The starting design is an 82-residue minibinder that rests a loop and its second and third helices against the plasmid maintenance system killer protein from Lactobacillales. All structures and binding outcomes here come from computation rather than experiment.

Target sequence, possibly one domain of the protein: MEYFGETVKLTKVLNDARLRVKKFGSDHSKRIGQRLSEFESASTLDDISRLPPARLHPLHGNYDNHFAVDVGPNWRMIIEGYDRFDELTTKPADAVTIVIVKIEDYH

Starting binder sequence: LSPEDLAEMAALKKEGRELAEQLKRLIERLEQFNFPKFSADMMKKRIAKGKSPKELRRYVAALKDDVVEAEKSLAEYKAAAQ

Modelled complex:
Amino acid sequence: MEYFGETVKLTKVLNDARLRVKKFGSDHSKRIGQRLSEFESASTLDDISRLPPARLHPLHGNYDNHFAVDVGPNWRMIIEGYDRFDELTTKPADAVTIVIVKIEDYH
Amino acid sequence: LSPEDLAEMAALKKEGRELAEQLKRLIERLEQFNFPKFSADMMKKRIAKGKSPKELRRYVAALKDDVVEAEKSLAEYKAAAQ
């Protein structure tokens, strides 16, 4: 499954392990890398585990139509899924492209 | 949505389309330097489908930052190639 960041800058960081370490630290960079490898290996978002460590789940409110995965204690990756027609979807089985919106500490 | 919200959304969609086209040209130039995959066309589609002023403000802000970052990256690659 393809993935890229919502921005050019985030996309650069996601594709360079050294930039990830610089921005997020060694432990979070490792967990981010694990999530990205899982996306790359998956056919659709439905293939991503709802159990720890990834714990894929839908978000609501300000992040309606988004999902999150865990990238460490109190850290999450917020994503959008897009279908084969490049349209936003809330059905994990239809999502074949991932846009990573944000990686955040949510204290 | 108020008439003011609809007017803001139309202005944001126009600005977003223009930024996305500018970004697309920059990404096409960056592809010569093995730049990571990034779809300006998908971002343009997001602008067209935006359903609130809040969503569109976020998308336009991201596109403005993208143009700046793409220009910076292009300058960096050109300098490194000399």
């Amino acid at each position: 499954m393809e993935y890229f960041g919502e921005t050019v800058k985030l996309t650069k960081v996601l594709n360079d392990a050294r930039l990830r370490v610089k921005k997020f630290g060694s432990d979070h960079s490792k967990r981010i890398g694990q999530r990205l490898s899982e996306f790359e290996s998956a056919s659709t978002l439905d293939d991503i585990s709802r159990l720890p460590p990834a714990r894929l789940h839908p978000l609501h409110g300000n992040y309606d139509n988004h999902f999150a995965v865990d990238v460490g204690p109190n850290w999450r990756m917020i994503i959008e899924g897009y279908d084969r027609f490049d349209e936003l979807t809330t059905k994990p089985a239809d999502a074949v492209t991932i846009v990573i919106v944000k990686i955040e500490d949510y204290h | 949505l108020s008439p003011e919200d609809l007017a803001e959304m139309a202005a944001l969609k126009k600005e977003g389309r223009e930024l996305a086209e500018q970004l697309k040209r920059l990404i096409e130039r960056l592809e010569q330097f093995n730049f990571p995959k990034f779809s300006a066309d998908m971002m343009k589609k997001r602008i067209a489908k935006g359903k609130s002023p809040k969503e569109l403000r976020r998308y336009v802000a991201a596109l403005k930052d993208d143009v700046v970052e793409a220009e910076k990256s292009l300058a960096e690659y050109k300098a490194a190639a000399q």

The binder's loop lies across target Phe4 and a helical patch formed by Val8, Thr11, Lys12 and Asn15. Helix 2 covers the target strands around Tyr82 and offers basic side chains to nearby acids, while helix 3 runs alongside the target from Glu6 to Lys12. Each variant is compared with the reference, the best design up to that point.

The change p.Asp66Met, in helix 3, sharply decreases predicted affinity. The aspartate sits against target Thr7 and Val8 and hydrogen-bonds to the Val8 backbone. With methionine, the binder cannot be placed reliably, so any explanation is tentative, but this longer side chain has no equivalent way to make that bond.

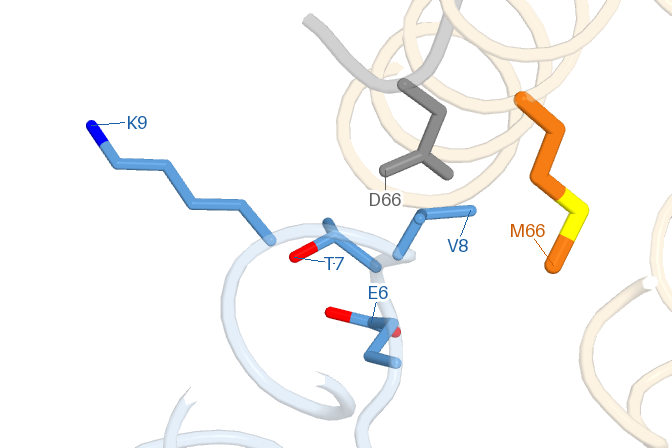
The change p.Asp66Met, with the old side chain in gray, the new one in orange, and target Glu6, Thr7, Val8 and Lys9 in blue. Throughout, dashed lines are the polar contacts of just the one model drawn; the text goes by what most predictions agree on, which may be fewer bonds.

In the loop, p.Phe38Met is predicted to weaken binding. The phenylalanine spans target Phe4, Thr7, Val8 and Thr11, and methionine keeps all of these but Phe4. A flexible thioether probably covers this patch less fully than a broad, rigid ring.

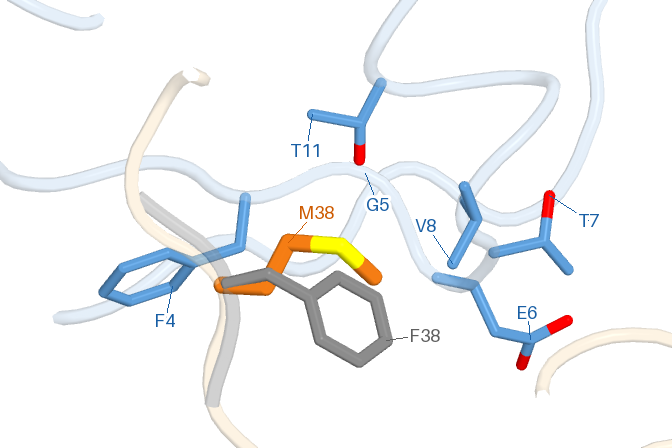
The change p.Phe38Met beside target Phe4, Thr7, Val8 and Thr11.

With p.Lys14Arg, in helix 1, predicted binding is essentially unchanged. Neither side chain keeps a hold on the target. Elsewhere, binder Arg46 and Arg58 lose their salt bridges to target Glu80, and Arg46 leaves target Tyr82, at no evident cost.

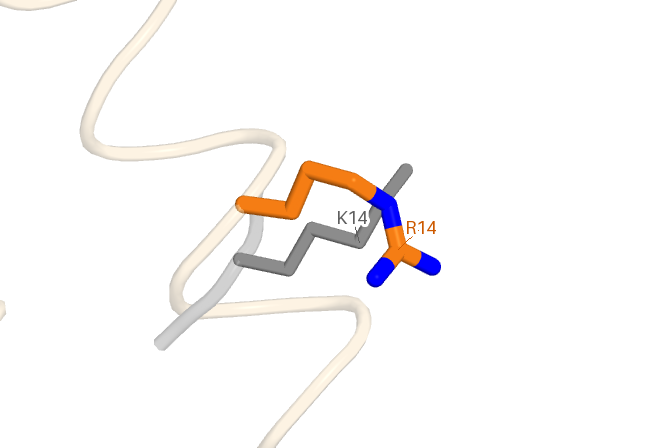
The change p.Lys14Arg, with no target residue near enough to draw.

Reversing a charge in helix 3 with p.Lys54Glu leaves predicted affinity about where it was. The lysine only grazes target Asn62, and the glutamate finds no lasting partner, suggesting that charge matters little here. Binder Pro36 also picks up a contact with target Thr11.

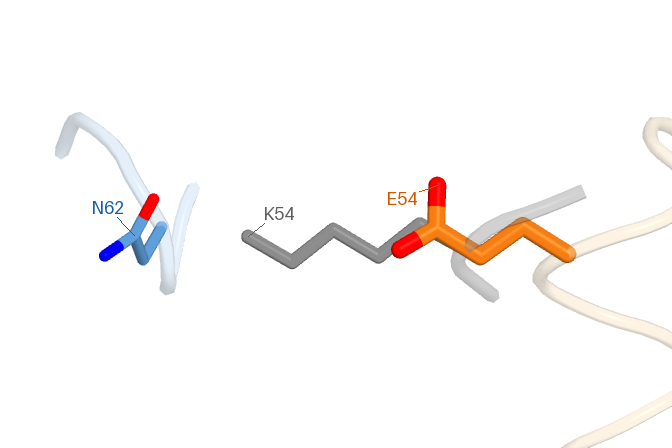
The change p.Lys54Glu near target Asn62.

Farther along helix 3, p.Ser73Ala gives lower predicted affinity. The serine hydrogen-bonds to target Lys12, whereas alanine, lacking the hydroxyl, merely brushes it. Losing that small polar partner for the lysine is the likely cost.

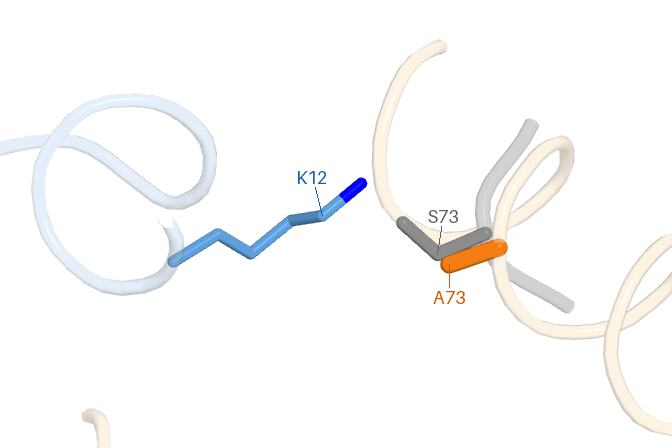
The change p.Ser73Ala next to target Lys12.

For p.Met42Leu, in helix 2, predicted affinity increases. Leucine retains methionine's contacts with target Phe4, Tyr82, Asp86 and Thr97 and adds Val99, while binder Met43 gains target Glu6. A branched side chain with less freedom to lose may settle more readily onto this largely nonpolar strand surface. The variant becomes the reference.

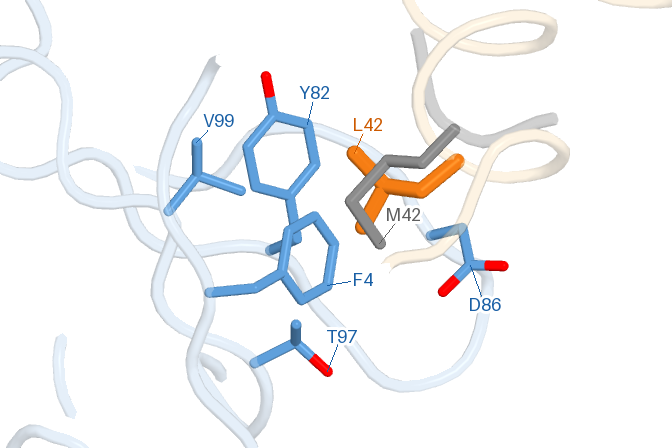
The change p.Met42Leu among target Phe4, Tyr82, Asp86, Thr97 and Val99.

The loop change p.Ser39Pro is predicted to strengthen binding. Both residues lie against target Phe4. Binder Lys45 gains a salt bridge to target Glu87, while binder Phe38, Leu42 and Met43 all give up contact with Phe4. Proline may compensate by presenting a nonpolar ring to that aromatic side chain and stiffening the loop ahead of helix 2. It joins Leu42 in the reference.

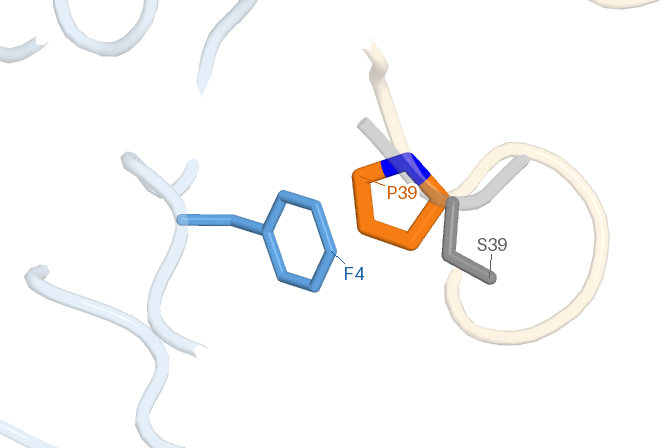
The change p.Ser39Pro against target Phe4.

With p.Arg58Leu, in helix 3, predicted binding is reduced. The arginine forms salt bridges with target Glu6 and Glu80, but leucine makes no consistent contact, and binder Met43 also loses target Glu6 and Val99. This acidic patch appears to call for both reach and positive charge.

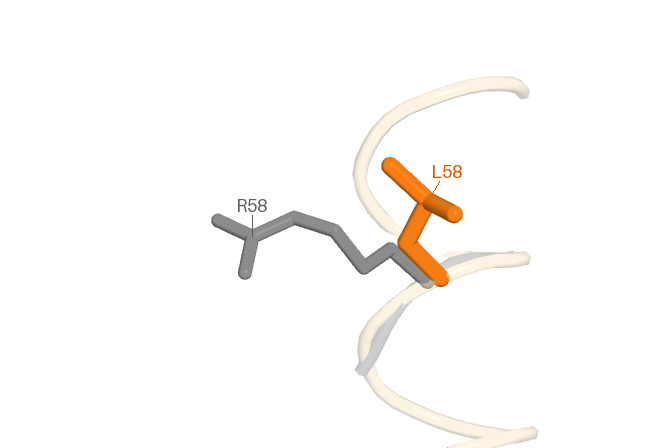
The change p.Arg58Leu, with the old binder overlaid on the new pose and no target residue close enough to draw.

Also in helix 3, p.Asp66His makes predicted affinity much lower. Histidine still touches target Thr7 and Val8 but lacks the hydrogen bond to the Val8 backbone, which passes to binder Asp65. In the loop, Phe35 loses target Val8 and Lys12, and Pro36 loses target Asn15. Together with the methionine result, this suggests that a bulky residue here disturbs how the binder seats.

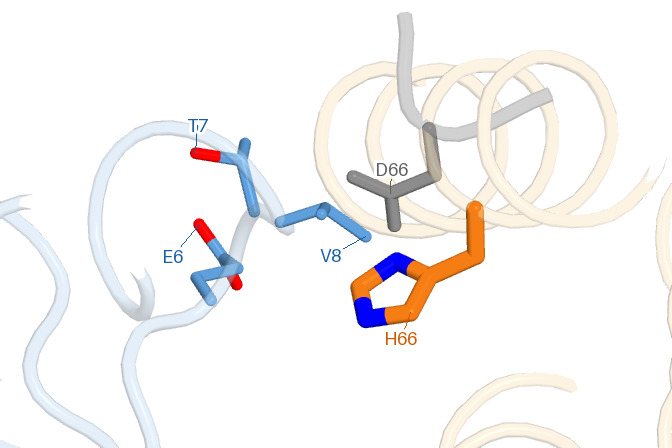
The change p.Asp66His beside target Glu6, Thr7 and Val8.

At the same position, p.Asp66Ser greatly increases predicted affinity. Serine gives up target Thr7 but preserves both the contact with Val8 and the bond to its backbone. Binder Lys37 gains a salt bridge to target Glu2, and binder Ala62 and Glu69 now press against target Glu6 and Lys12, respectively. A small hydroxyl side chain plausibly allows a closer fit while sparing the cost of burying a carboxylate. Ser66 is carried forward with Pro39 and Leu42.

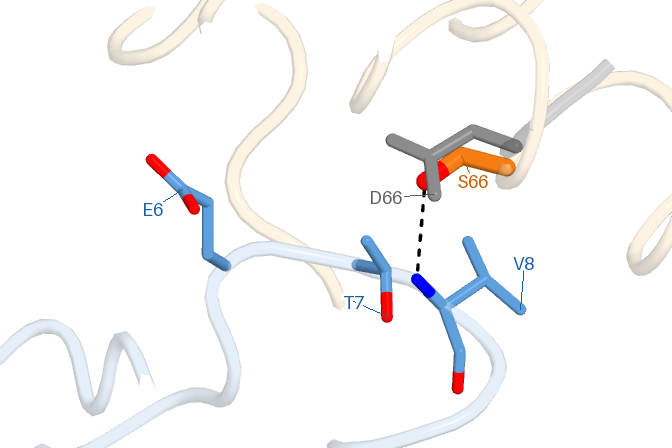
The change p.Asp66Ser beside target Glu6, Thr7 and Val8.

When p.Arg46Ala is made in helix 2, predicted affinity decreases. The arginine lies along target Glu6 and Tyr82 and pairs its charge with Glu6 and Glu80; alanine reaches none of them. Binder Met43 again loses target Glu6 and Val99, and a new contact between binder Leu23 and target Val8 evidently does not compensate. The acidic patch seems to benefit from having both arginines.

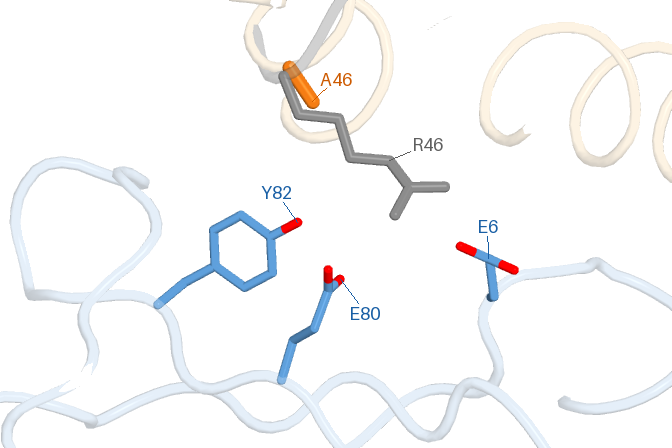
The change p.Arg46Ala with target Glu6, Glu80 and Tyr82.

The helix 3 variant p.Lys54His shows no appreciable shift in predicted binding. Lysine's glancing contact with target Asn62 disappears, and histidine establishes nothing in its place. As with glutamate, the position behaves as though it lies outside the working interface.

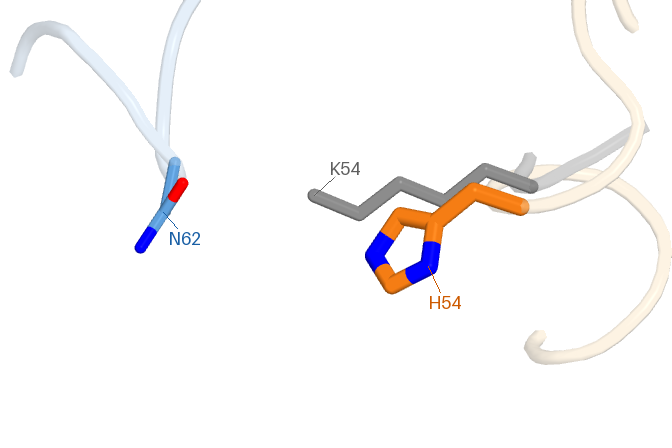
The change p.Lys54His near target Asn62.

Back in the loop, p.Phe38Leu is predicted to weaken binding substantially. In this reference the ring touches target Glu6, Thr7, Val8 and Thr11. Leucine holds only Thr7 and Val8, and binder Lys37 loses its salt bridge to target Glu2. Hydrophobicity alone seems insufficient, since the shorter side chain cannot span the patch.

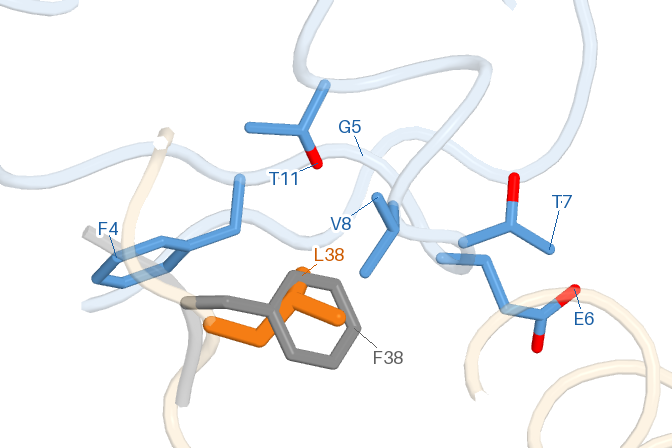
The change p.Phe38Leu among target Phe4, Glu6, Thr7, Val8 and Thr11.

With the loop change p.Pro36Ser, predicted affinity holds roughly steady. Proline rests on target Asn15, while serine only skims Thr11 and Asn15. Neither that packing nor proline's rigidity appears to contribute much at this spot.

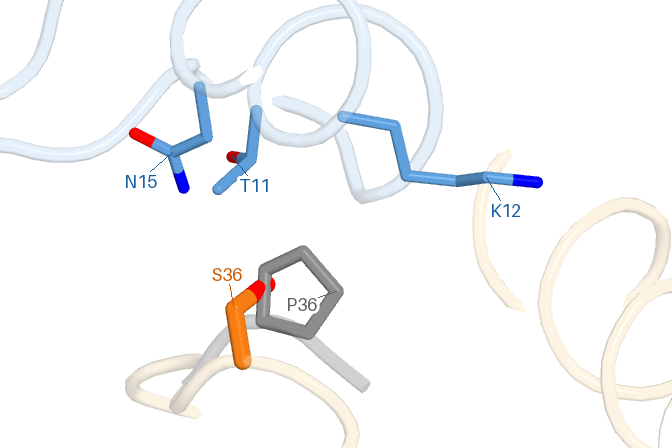
The change p.Pro36Ser near target Thr11, Lys12 and Asn15.

In helix 2, p.Lys45Arg leaves predicted binding much the same. The lysine contacts target Asp86 and Glu87, forms a salt bridge with the latter and hydrogen-bonds to the backbone of target Phe85. Arginine keeps only the Asp86 contact, while binder Pro36 gains target Lys12. The contacts do not readily explain why these losses cost so little.

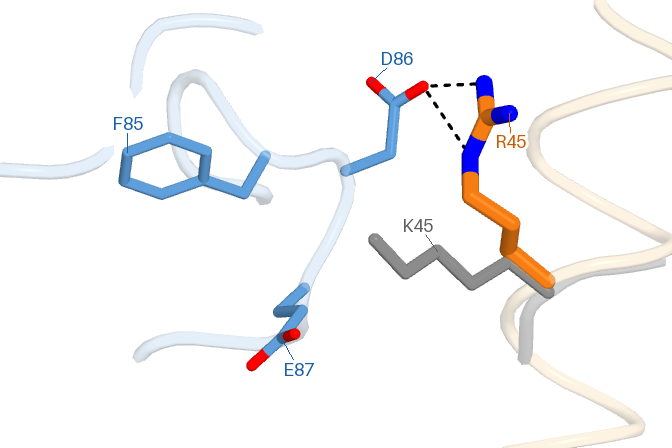
The change p.Lys45Arg alongside target Phe85, Asp86 and Glu87.

The same exchange in the loop, p.Lys37Arg, has little effect on predicted affinity. Either residue pairs with target Glu2 and leans on target Phe4, so a long, positive side chain of either kind seems to serve. Binder Pro36 again gains a contact with target Lys12.

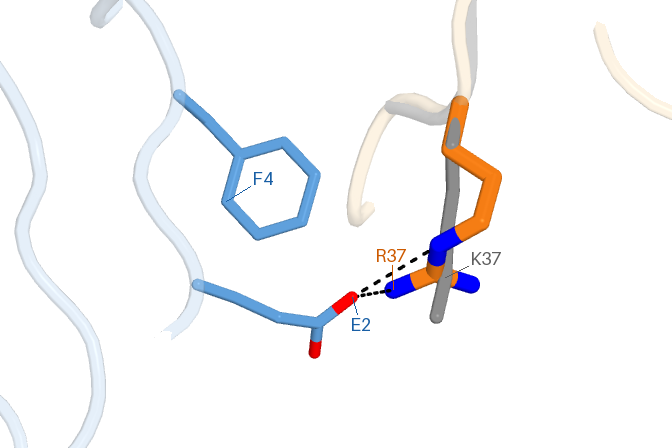
The change p.Lys37Arg with target Glu2 and Phe4.

For p.Pro39Phe, also in the loop, predicted affinity is far lower. Phenylalanine extends beyond proline's partner, target Phe4, to Thr7 and Val8, and the surrounding contacts rearrange. Binder Phe35 trades target Lys12 for Thr11, binder Pro36 trades target Asn15 for Phe4, and binder Phe33 picks up target Lys12. The salt bridge from binder Lys37 to target Glu2 breaks. Despite its added contacts, the large ring probably crowds the patch used by binder Phe38, while also removing proline's restraint on the backbone.

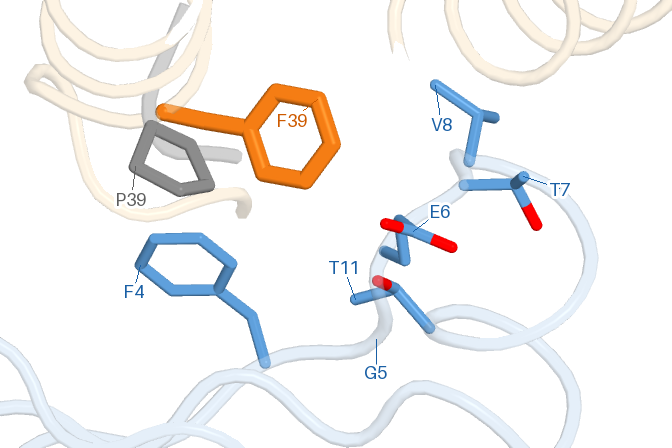
The change p.Pro39Phe among target Phe4, Thr7, Val8 and Thr11.

Repeated on the current reference, p.Phe38Met reduces predicted binding. Methionine keeps target Thr7, Val8 and Thr11 but misses Glu6, and binder Glu69 loses its packing against target Lys12. Its ability to reach Thr11 may be why it costs less than leucine, although it falls short of phenylalanine in both backgrounds.

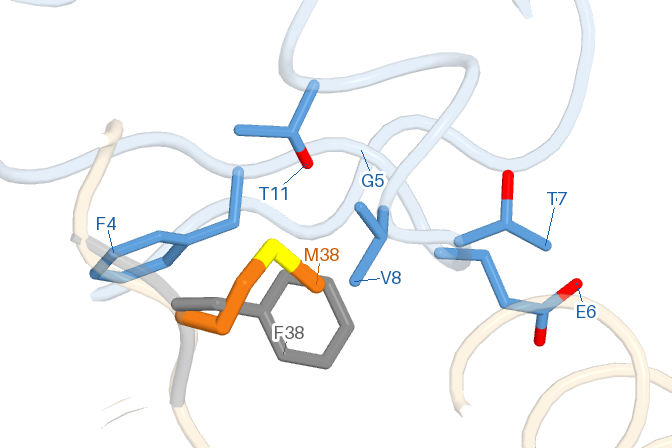
The change p.Phe38Met beside target Glu6, Thr7, Val8 and Thr11.

The best design overall is p.Ser39Pro/p.Met42Leu/p.Asp66Ser, with a confidently modelled interface and much higher predicted affinity than the starting design.

Final binder sequence: LSPEDLAEMAALKKEGRELAEQLKRLIERLEQFNFPKFPADLMKKRIAKGKSPKELRRYVAALKDSVVEAEKSLAEYKAAAQ

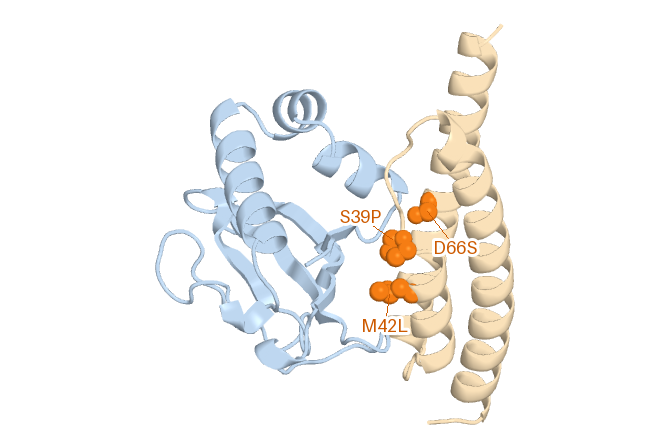
The whole final complex, with the target in pale blue, the binder in pale orange and the side chains that differ from the start as orange spheres.

Against this target, the predictions favor above all a close fit around its Val8 and Phe4. Binder position 66 does best with a small side chain that can hydrogen-bond to the target's Val8 backbone, with serine well ahead of aspartate. Position 38 prefers the breadth of phenylalanine across target Glu6, Thr7, Val8 and Thr11, and position 39 a compact, rigid proline against target Phe4. On the strand surface by target Tyr82, leucine is preferred to methionine at binder position 42.

Around that core, the predictions favor arginines at binder positions 46 and 58, facing target Glu6 and Glu80, and a hydroxyl at position 73 for target Lys12. Binder positions 14, 36, 37, 45 and 54 tolerate the changes tried, though those at 14, 37 and 45 all preserve the positive charge. The changes to avoid, by these predictions, are those that add bulk at 39 or 66, replace the ring at 38 with an aliphatic side chain, or strip the polar groups from 46, 58 or 73.